User: A phenylalanine on a helix of my target, a carboxypeptidase regulatory-like domain-containing protein from Bythopirellula, is ringed by side chains from all three helices of a 69-residue minibinder.

The target is: MWVATLAGCSKQAEKTAVSGVVSLDGEPVEDGQVSFEPVQGESGKMEFGIIVDGTYSIPAEFGLVPGEYLVRITGNRATGKKAKPDAFTEASQGASLDIMEQYIPPQFNTGSSLKVQIDPVEYLQQDFELISE

The starting binder is: SQEMKEELKSFMRNFLAFLEKVGNPKLDETIHKIMQVIPLIEKLDEEQVEKLSEAFEEMKEEVIEELNQ

Modelled complex:
């Protein structure tokens, strides 16, 4: 049994679970998303994690095929206005959802050059400590 | 059931990926609603999950129809 979980007998996930913390200028990004777009020539698909209270988690069933990814990060904050109730918002038990605005600088999303390597491991912690100009 | 919750979250994440690739600013409100709802799914009972799933499918159809105009 213990001859070697290290000898490649461990289950090699085709997809890596990824999680981490996200901050901007030392403040947690409480609501947002982290997207991982495969760079040209890679075989994976774009995947993303939703940031809740400064952390995101992409479980293995939605995980990343190992490879290099371009990362884009958005963050949302409440504007102080509420969305109008509709069938979707009422079904969520959130009778009133916030109208949000994106506040993360564009060099981390539309103009991102953040690249990460996702290794063929079961679990990877990937934090993002963003610094605005 | 927990399986229903995971399936619904998967459908919503897939639609978010589609909306992000479209990149239309008119979709921002829809994106933000879906993002706020996903973490709430764990708190829902089975009947609530079924109602949310139905409402989500209706929302998807409306968005896709608008994009096709």
């Amino acid at each position: 049994m213990w001859v070697a979980t290290l000898a490649g007998c461990s289950k090699q996930a085709e997809k890596t679970a990824v999680s981490g913390v996200v901050s901007l200028d030392g403040e947690p990004v409480e609501d947002g998303q982290v997207s991982f777009e495969p760079v040209q020539g890679e075989s994976g698909k774009m995947e993303f994690g939703i940031i809740v209270d400064g952390t995101y988690s992409i479980p293995a069933e939605f995980g990343l095929v190992p490879g290099e990814y371009l990362v884009r990060i958005t963050g949302n904050r409440a504007t102080g206005k509420k969305a109008k109730p509709d069938a979707f918002t009422e079904a969520s038990q959130g009778a009133s959802l916030d109208i949000m605005e994106q506040y993360i600088p564009p060099q981390f999303n539309t103009g991102s050059s953040l690249k990460v390597q996702i290794d063929p491991v079961e679990y990877l912690q990937q934090d993002f400590e963003l610094i605005s100009e | 059931s927990q399986e229903m919750k995971e399936e619904l979250k998967s459908f919503m994440r897939n639609f978010l990926a589609f909306l992000e690739k479209v990149g239309n600013p008119k979709l921002d409100e829809t994106i933000h609603k879906i993002m706020q709802v996903i973490p709430l799914i764990e708190k829902l009972d089975e009947e609530q999950v079924e109602k949310l799933s139905e409402a989500f499918e209706e929302m998807k159809e409306e968005v896709i129809e608008e994009l096709n105009q």

How should I judge substitutions in this binder?

Reply: That residue is the target's Phe88, and the site extends to a strand carrying Phe48 and Ile50. Compare each candidate with the parent, the best design so far. All structures and binding outcomes here are computed, not measured.

User: What does K9I do? Lys9, in the first helix, has no steady target contact.

Reply: It is predicted to boost binding and is carried forward. Ile9 makes no steady contact either, so the interface doesn't explain the gain.

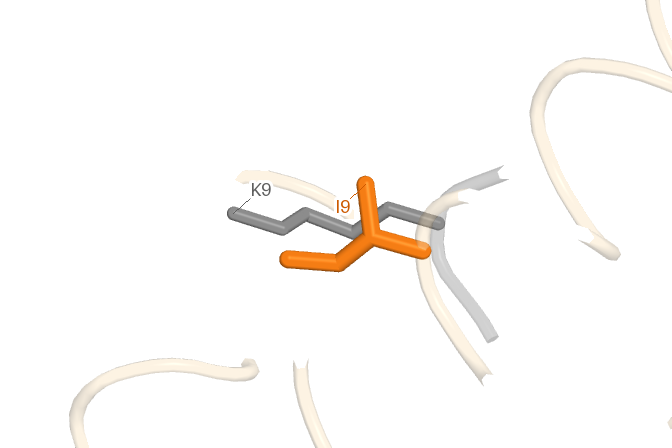
K9I has no target residue near enough to draw; close-ups show old side chains in gray, new ones in orange and target residues in blue. These views use one predicted model apiece and draw its polar contacts as dashes; the discussion ignores those that don't recur across predictions.

User: And H32R? His32, in the second helix, hydrogen-bonds to target Asn76 and rests against Met100.

Reply: This candidate is predicted to bind much more tightly and becomes the parent. Arg32 keeps those contacts and also packs against Asn76, while binder Met35 shifts onto target Phe48 and Ile50. A flexible side chain may let the helix settle better than the histidine ring does.

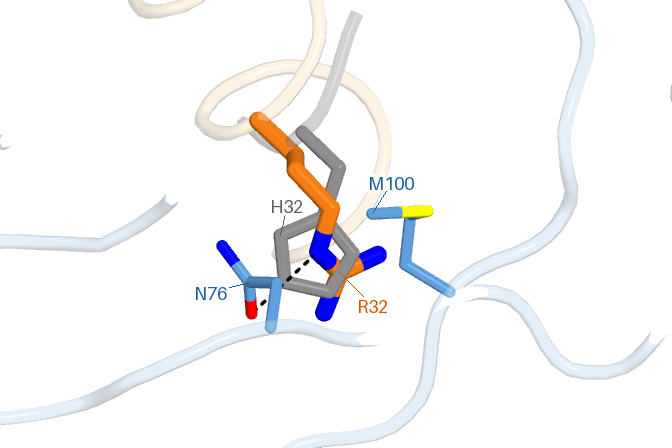
H32R with target Asn76 and Met100.

User: What about E6T+A17L? Neither first-helix residue touches the target consistently in this parent.

Reply: The pair is expected to enhance affinity, so both stay. Leu17 lies against target Met46 and Phe48, and Thr6 grazes Phe62. Added hydrophobic burial is plausible, though neither substitution can be credited alone.

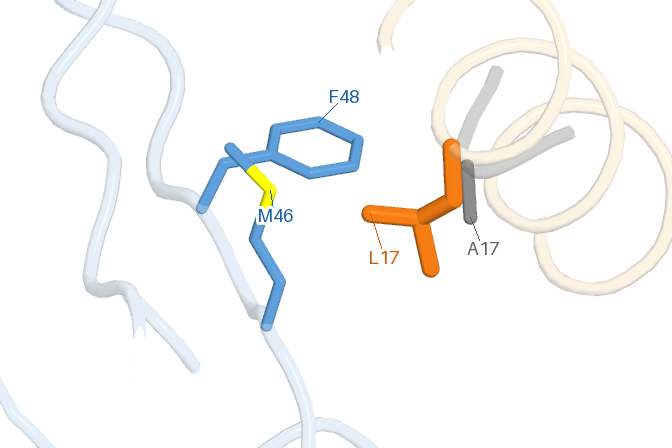
A17L with target Met46 and Phe48.

User: In the third helix, Gln48 touches target Gln93, and Leu52 sits against Phe88, Ala91 and Ser92. How does Q48Y+L52F fare?

Reply: It is predicted to bind more weakly. Both rings keep the old partners, but binder Ala55 loses touch with target Phe88, perhaps through crowding.

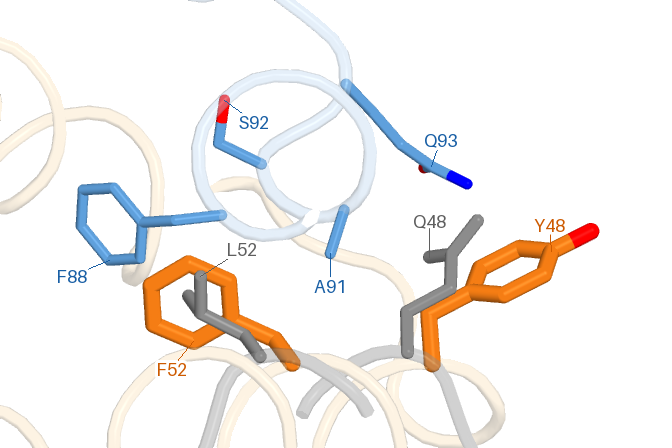
Q48Y+L52F with target Phe88, Ala91, Ser92 and Gln93.

User: And I38L+L52Y? Ile38, in the second helix, leans on target Ile50, and Leu52 is as before.

Reply: Predicted binding diminishes sharply. Leu38 adds contact with target Phe48. Tyr52 hydrogen-bonds to the target's Ser92 backbone but leaves Phe88, as does binder Ile34. The new bond probably cannot repay the disturbed packing, though either substitution could be responsible.

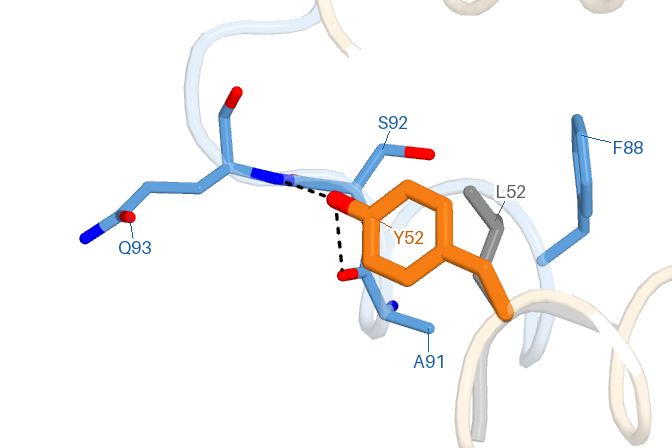
L52Y with target Phe88, Ala91, Ser92 and Gln93.

User: Glu29, in the second helix, only brushes target Ile99 and Met100. Does E29A matter?

Reply: Predicted affinity is essentially unchanged, and the parent stays. Ala29 has no steady contact, suggesting that the glutamate contributes little.

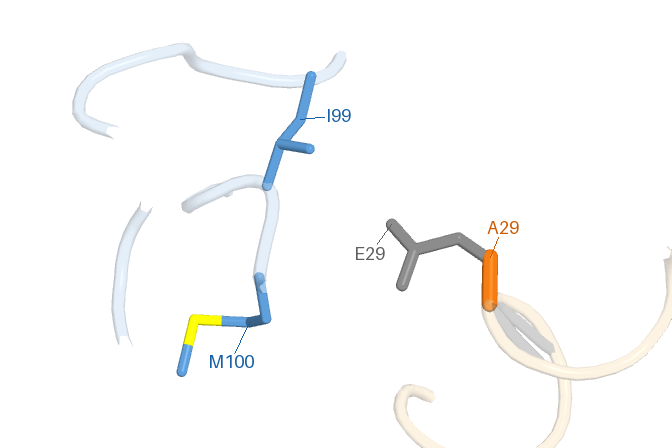
E29A with target Ile99 and Met100.

User: Lys33 forms a salt bridge with target Asp86 and lies along Phe88. What about K33R?

Reply: It is predicted to bind about as tightly, so lysine remains. Arg33 drops the salt bridge but touches target Phe88 and Thr89 and hydrogen-bonds to the Ser96 backbone, apparently an even trade.

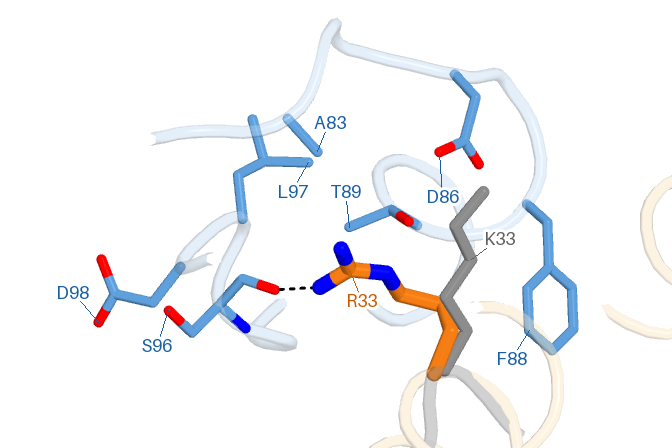
K33R with target Asp86, Phe88, Thr89 and Ser96.

User: And L40M? Leu40, in the second helix, covers target Gly94 and Ala95.

Reply: No real change in affinity is expected, and it is not adopted. Met40 covers the same loop, which seems to accept either nonpolar side chain.

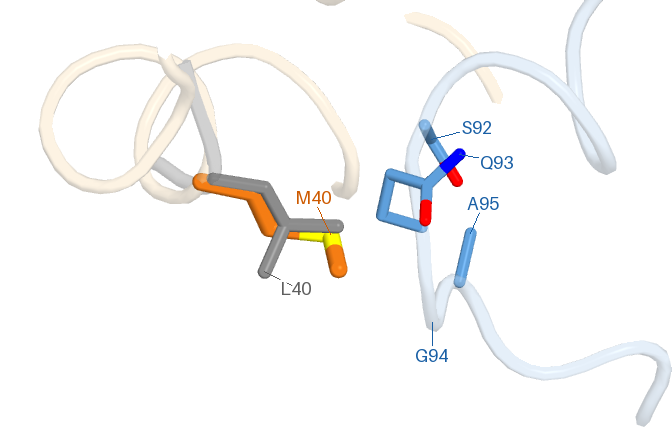
L40M with target Gly94 and Ala95.

User: What does R32E+K33L do? Arg32 packs against target Asn76 and Met100, and Lys33 meets Asp86 and Phe88.

Reply: This pair is expected to reduce affinity greatly. Glu32 hydrogen-bonds to target Asn76 but sits near the like-charged Asp31. Leu33 keeps Phe88 but cannot form the salt bridge. Both changes plausibly suit this acidic surface poorly, and their shares are unresolved.

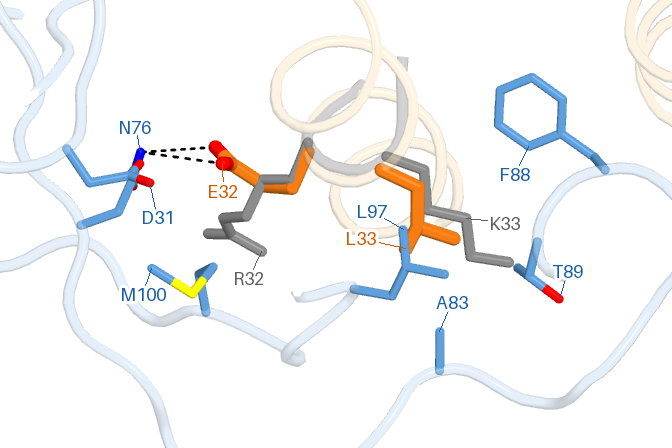
R32E+K33L with target Asp31, Asn76, Phe88 and Met100.

User: In the first helix, Arg13 forms a salt bridge with target Glu47, hydrogen-bonds to the Phe48 backbone, and packs against Phe48 and Phe62. Asn14 has no steady contact. What about R13L+N14E?

Reply: The candidate is predicted to bind far more weakly. Leu13 still touches both rings but loses the polar bonds, and Glu14 finds no partner. Losing arginine is the likelier cause, although it is not isolated.

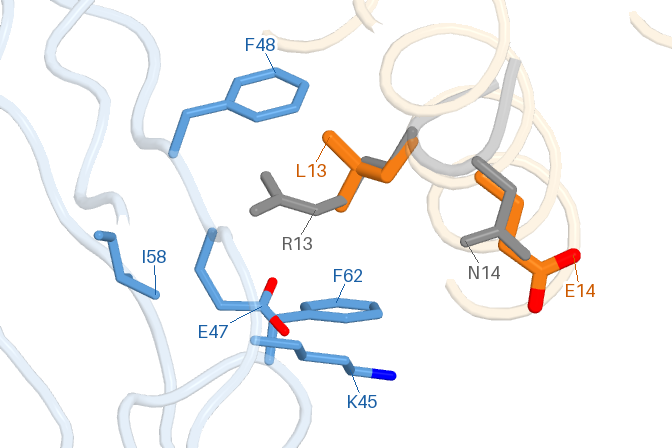
R13L+N14E with target Glu47, Phe48 and Phe62.

User: What if R32L replaces the arginine lying against target Asn76 and Met100?

Reply: Predicted binding holds about level, and arginine stays. Leu32 only skims those residues, and binder Met35 leaves target Ile50. Positive charge therefore seems dispensable here, and the contacts don't explain why leucine does as well.

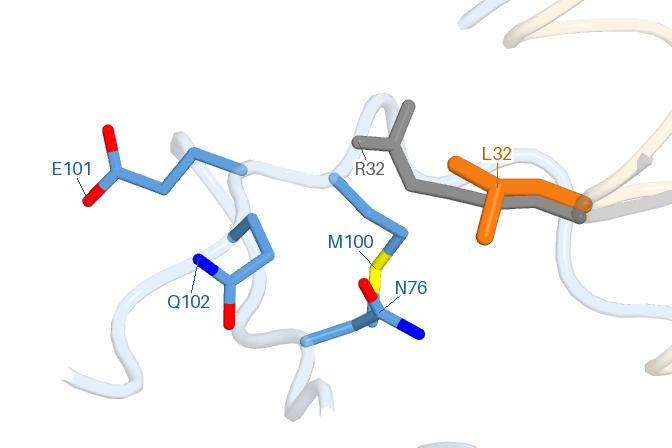
R32L with target Asn76 and Met100.

User: And L52F alone, where leucine meets target Phe88, Ala91 and Ser92?

Reply: That is predicted to diminish binding. Phe52 keeps those partners, but binder Ile34 and Ala55 lose target Phe88, and Arg32 loses Met100. The ring probably pushes its neighbours away, consistent with both earlier aromatic candidates at this position.

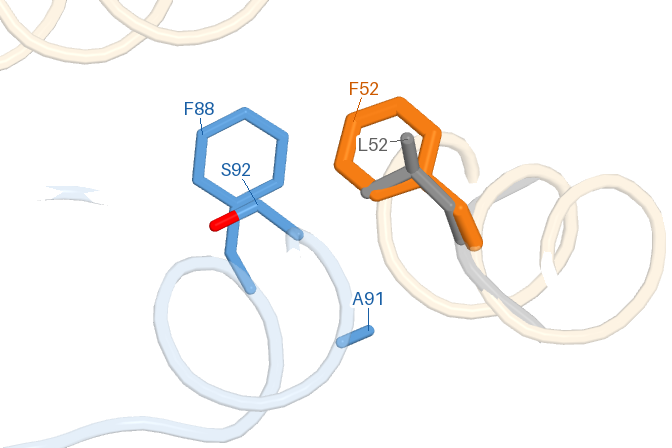
L52F with target Phe88, Ala91 and Ser92.

User: Ile9 now touches target Phe62, and Leu17 touches Met46 and Phe48. How does I9K+L17F compare?

Reply: Affinity is expected to stay much the same, so neither is kept. Lys9 and Phe17 retain the same partners. Since Ile9 earlier improved the prediction, opposing effects may be cancelling.

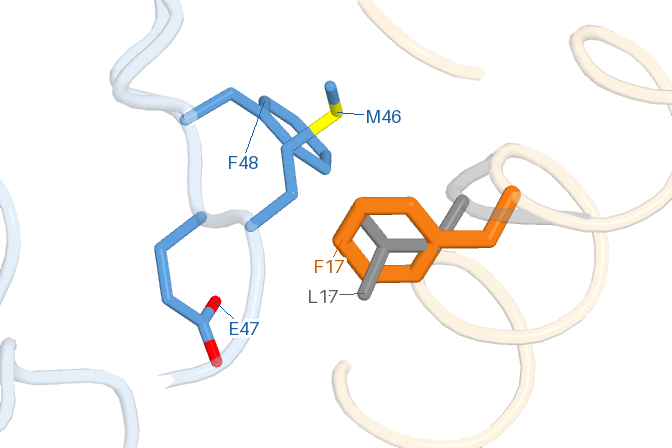
L17F with target Met46, Glu47 and Phe48.

User: What about L16S+K51N? Leu16 rests on target Phe48, while Lys51, in the third helix, grazes Ala91.

Reply: It is predicted to bind more tightly and becomes the parent. Ser16 and Asn51 make only glancing contact with those residues, while binder Arg32 gains a hydrogen bond to the target's Asp98 backbone. A subtle resettling may help, but the cause is unclear.

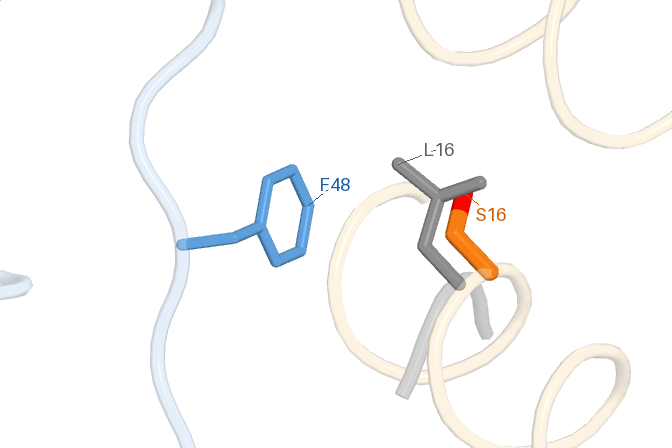
L16S with target Phe48.

User: Ser16 skims target Phe48, and Gln36, in the second helix, lies against Ala95 and Ser96, bonding to the latter's backbone. What does S16V+Q36K do?

Reply: It leaves predicted binding about where it was, and the parent stands. Val16 packs against target Phe48, and Lys36 trades the backbone bond for a salt bridge with Asp31. Binder Arg32 switches its hydrogen bond from target Asp98 to Asn76. Gains and losses seem to balance.

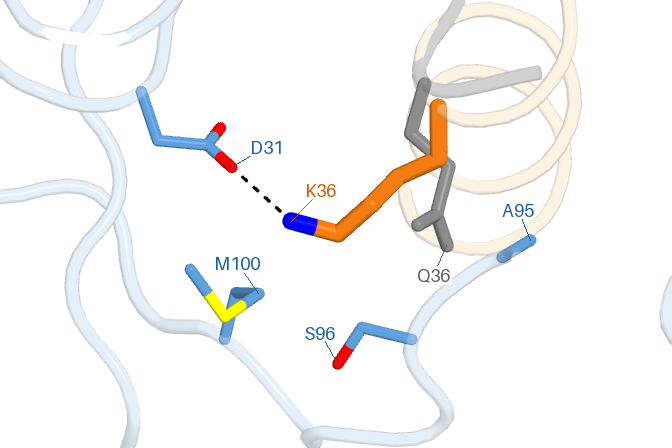
Q36K with target Asp31, Ala95 and Ser96.

User: And L40K+M59F? Leu40 covers target Gly94 and Ala95, and Met59, in the third helix, touches Phe88.

Reply: A large reduction in affinity is expected. Both new residues keep the old partners, and binder Ser16 closes on target Phe48, so the contacts offer no explanation. Charge against a nonpolar patch or bulk beside Phe88 could be at fault.

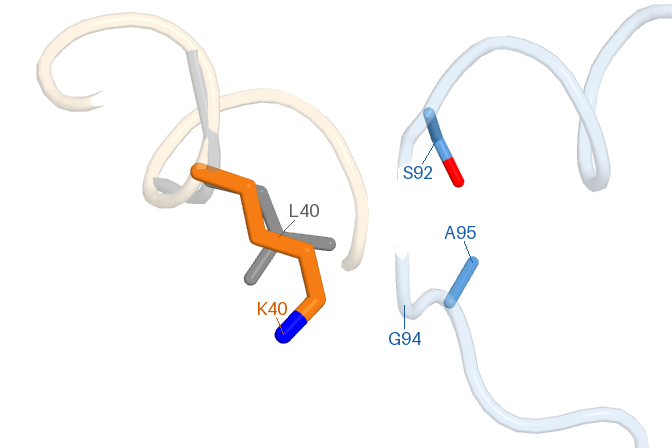
L40K with target Ser92, Gly94 and Ala95.

User: Arg32 now packs against target Asn76 and Met100 and bonds to the Asp98 backbone. What about R32G?

Reply: It is predicted to diminish binding severely. Gly32 has no steady contact, and the binder shifts. Its Glu20 and Lys21 pick up target Thr74 and Glu37, but its Ile9 and Ser10 leave Phe62, and Arg13 loses its salt bridge to Glu47. As leucine is tolerated, the likely problem is having no side chain, or glycine loosening the helix.

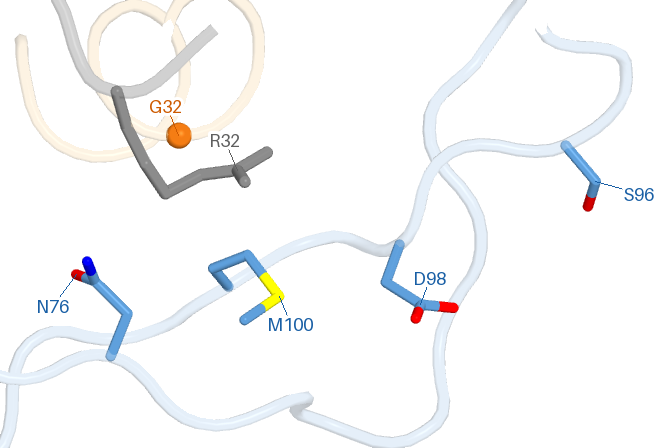
R32G with target Asn76, Asp98 and Met100.

User: And K33E, where lysine pairs with target Asp86 and touches Phe88 and Thr89?

Reply: This candidate is predicted to bind much more weakly. Its placement on the target is too uncertain to describe contacts. Repulsion between Glu33 and target Asp86 is a reasonable inference, given that arginine is tolerated.

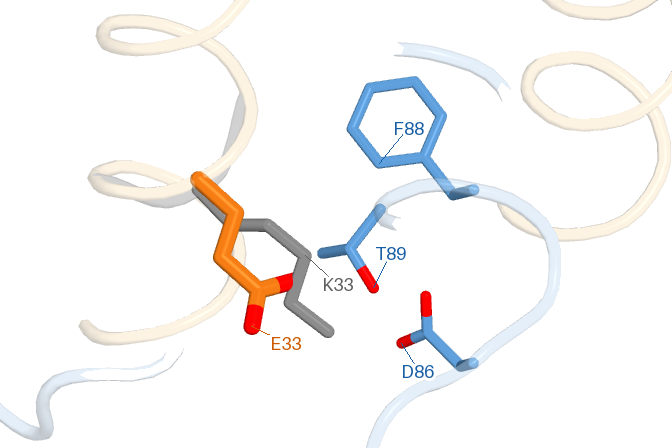
K33E, overlaid on the parent's pose, with target Asp86, Phe88 and Thr89.

User: Which design comes out best, and what does this target want?

Reply: The best carries E6T+K9I+L16S+A17L+H32R+K51N. It is predicted to bind far more tightly than the start, with a confidently modelled interface.

Its sequence is: SQEMKTELISFMRNFSLFLEKVGNPKLDETIRKIMQVIPLIEKLDEEQVENLSEAFEEMKEEVIEELNQ

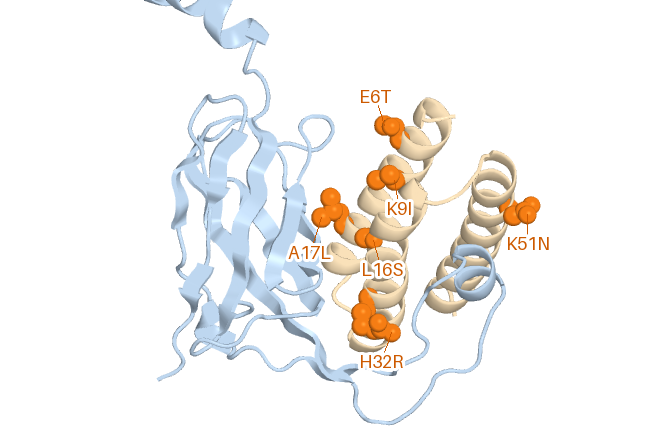
The final complex, with the target pale blue, the binder pale orange and side chains that differ from the start as orange spheres.

The predictions favor a snug hydrophobic cup around target Phe88, formed by binder Met12, Ile34, Val37, Leu52, Phe56 and Met59. Most of these are never varied, but leucine is preferred to phenylalanine at 52. Binder Leu17, Met35 and Ile38 cover the target's other nonpolar patch, around Phe48 and Ile50, and leucine or methionine at 40 suits its Gly94 and Ala95.

Elsewhere on the binder, the predictions favor lysine or arginine at 33, near target Asp86, and arginine or leucine at 32. Arg13 appears worth keeping for its bonds to target Glu47 and the Phe48 backbone. They argue against glycine at 32, glutamate at 33 and aromatic rings at 52. Glutamate at 32, lysine at 40 and phenylalanine at 59 are also suspect, though each appears only alongside another substitution.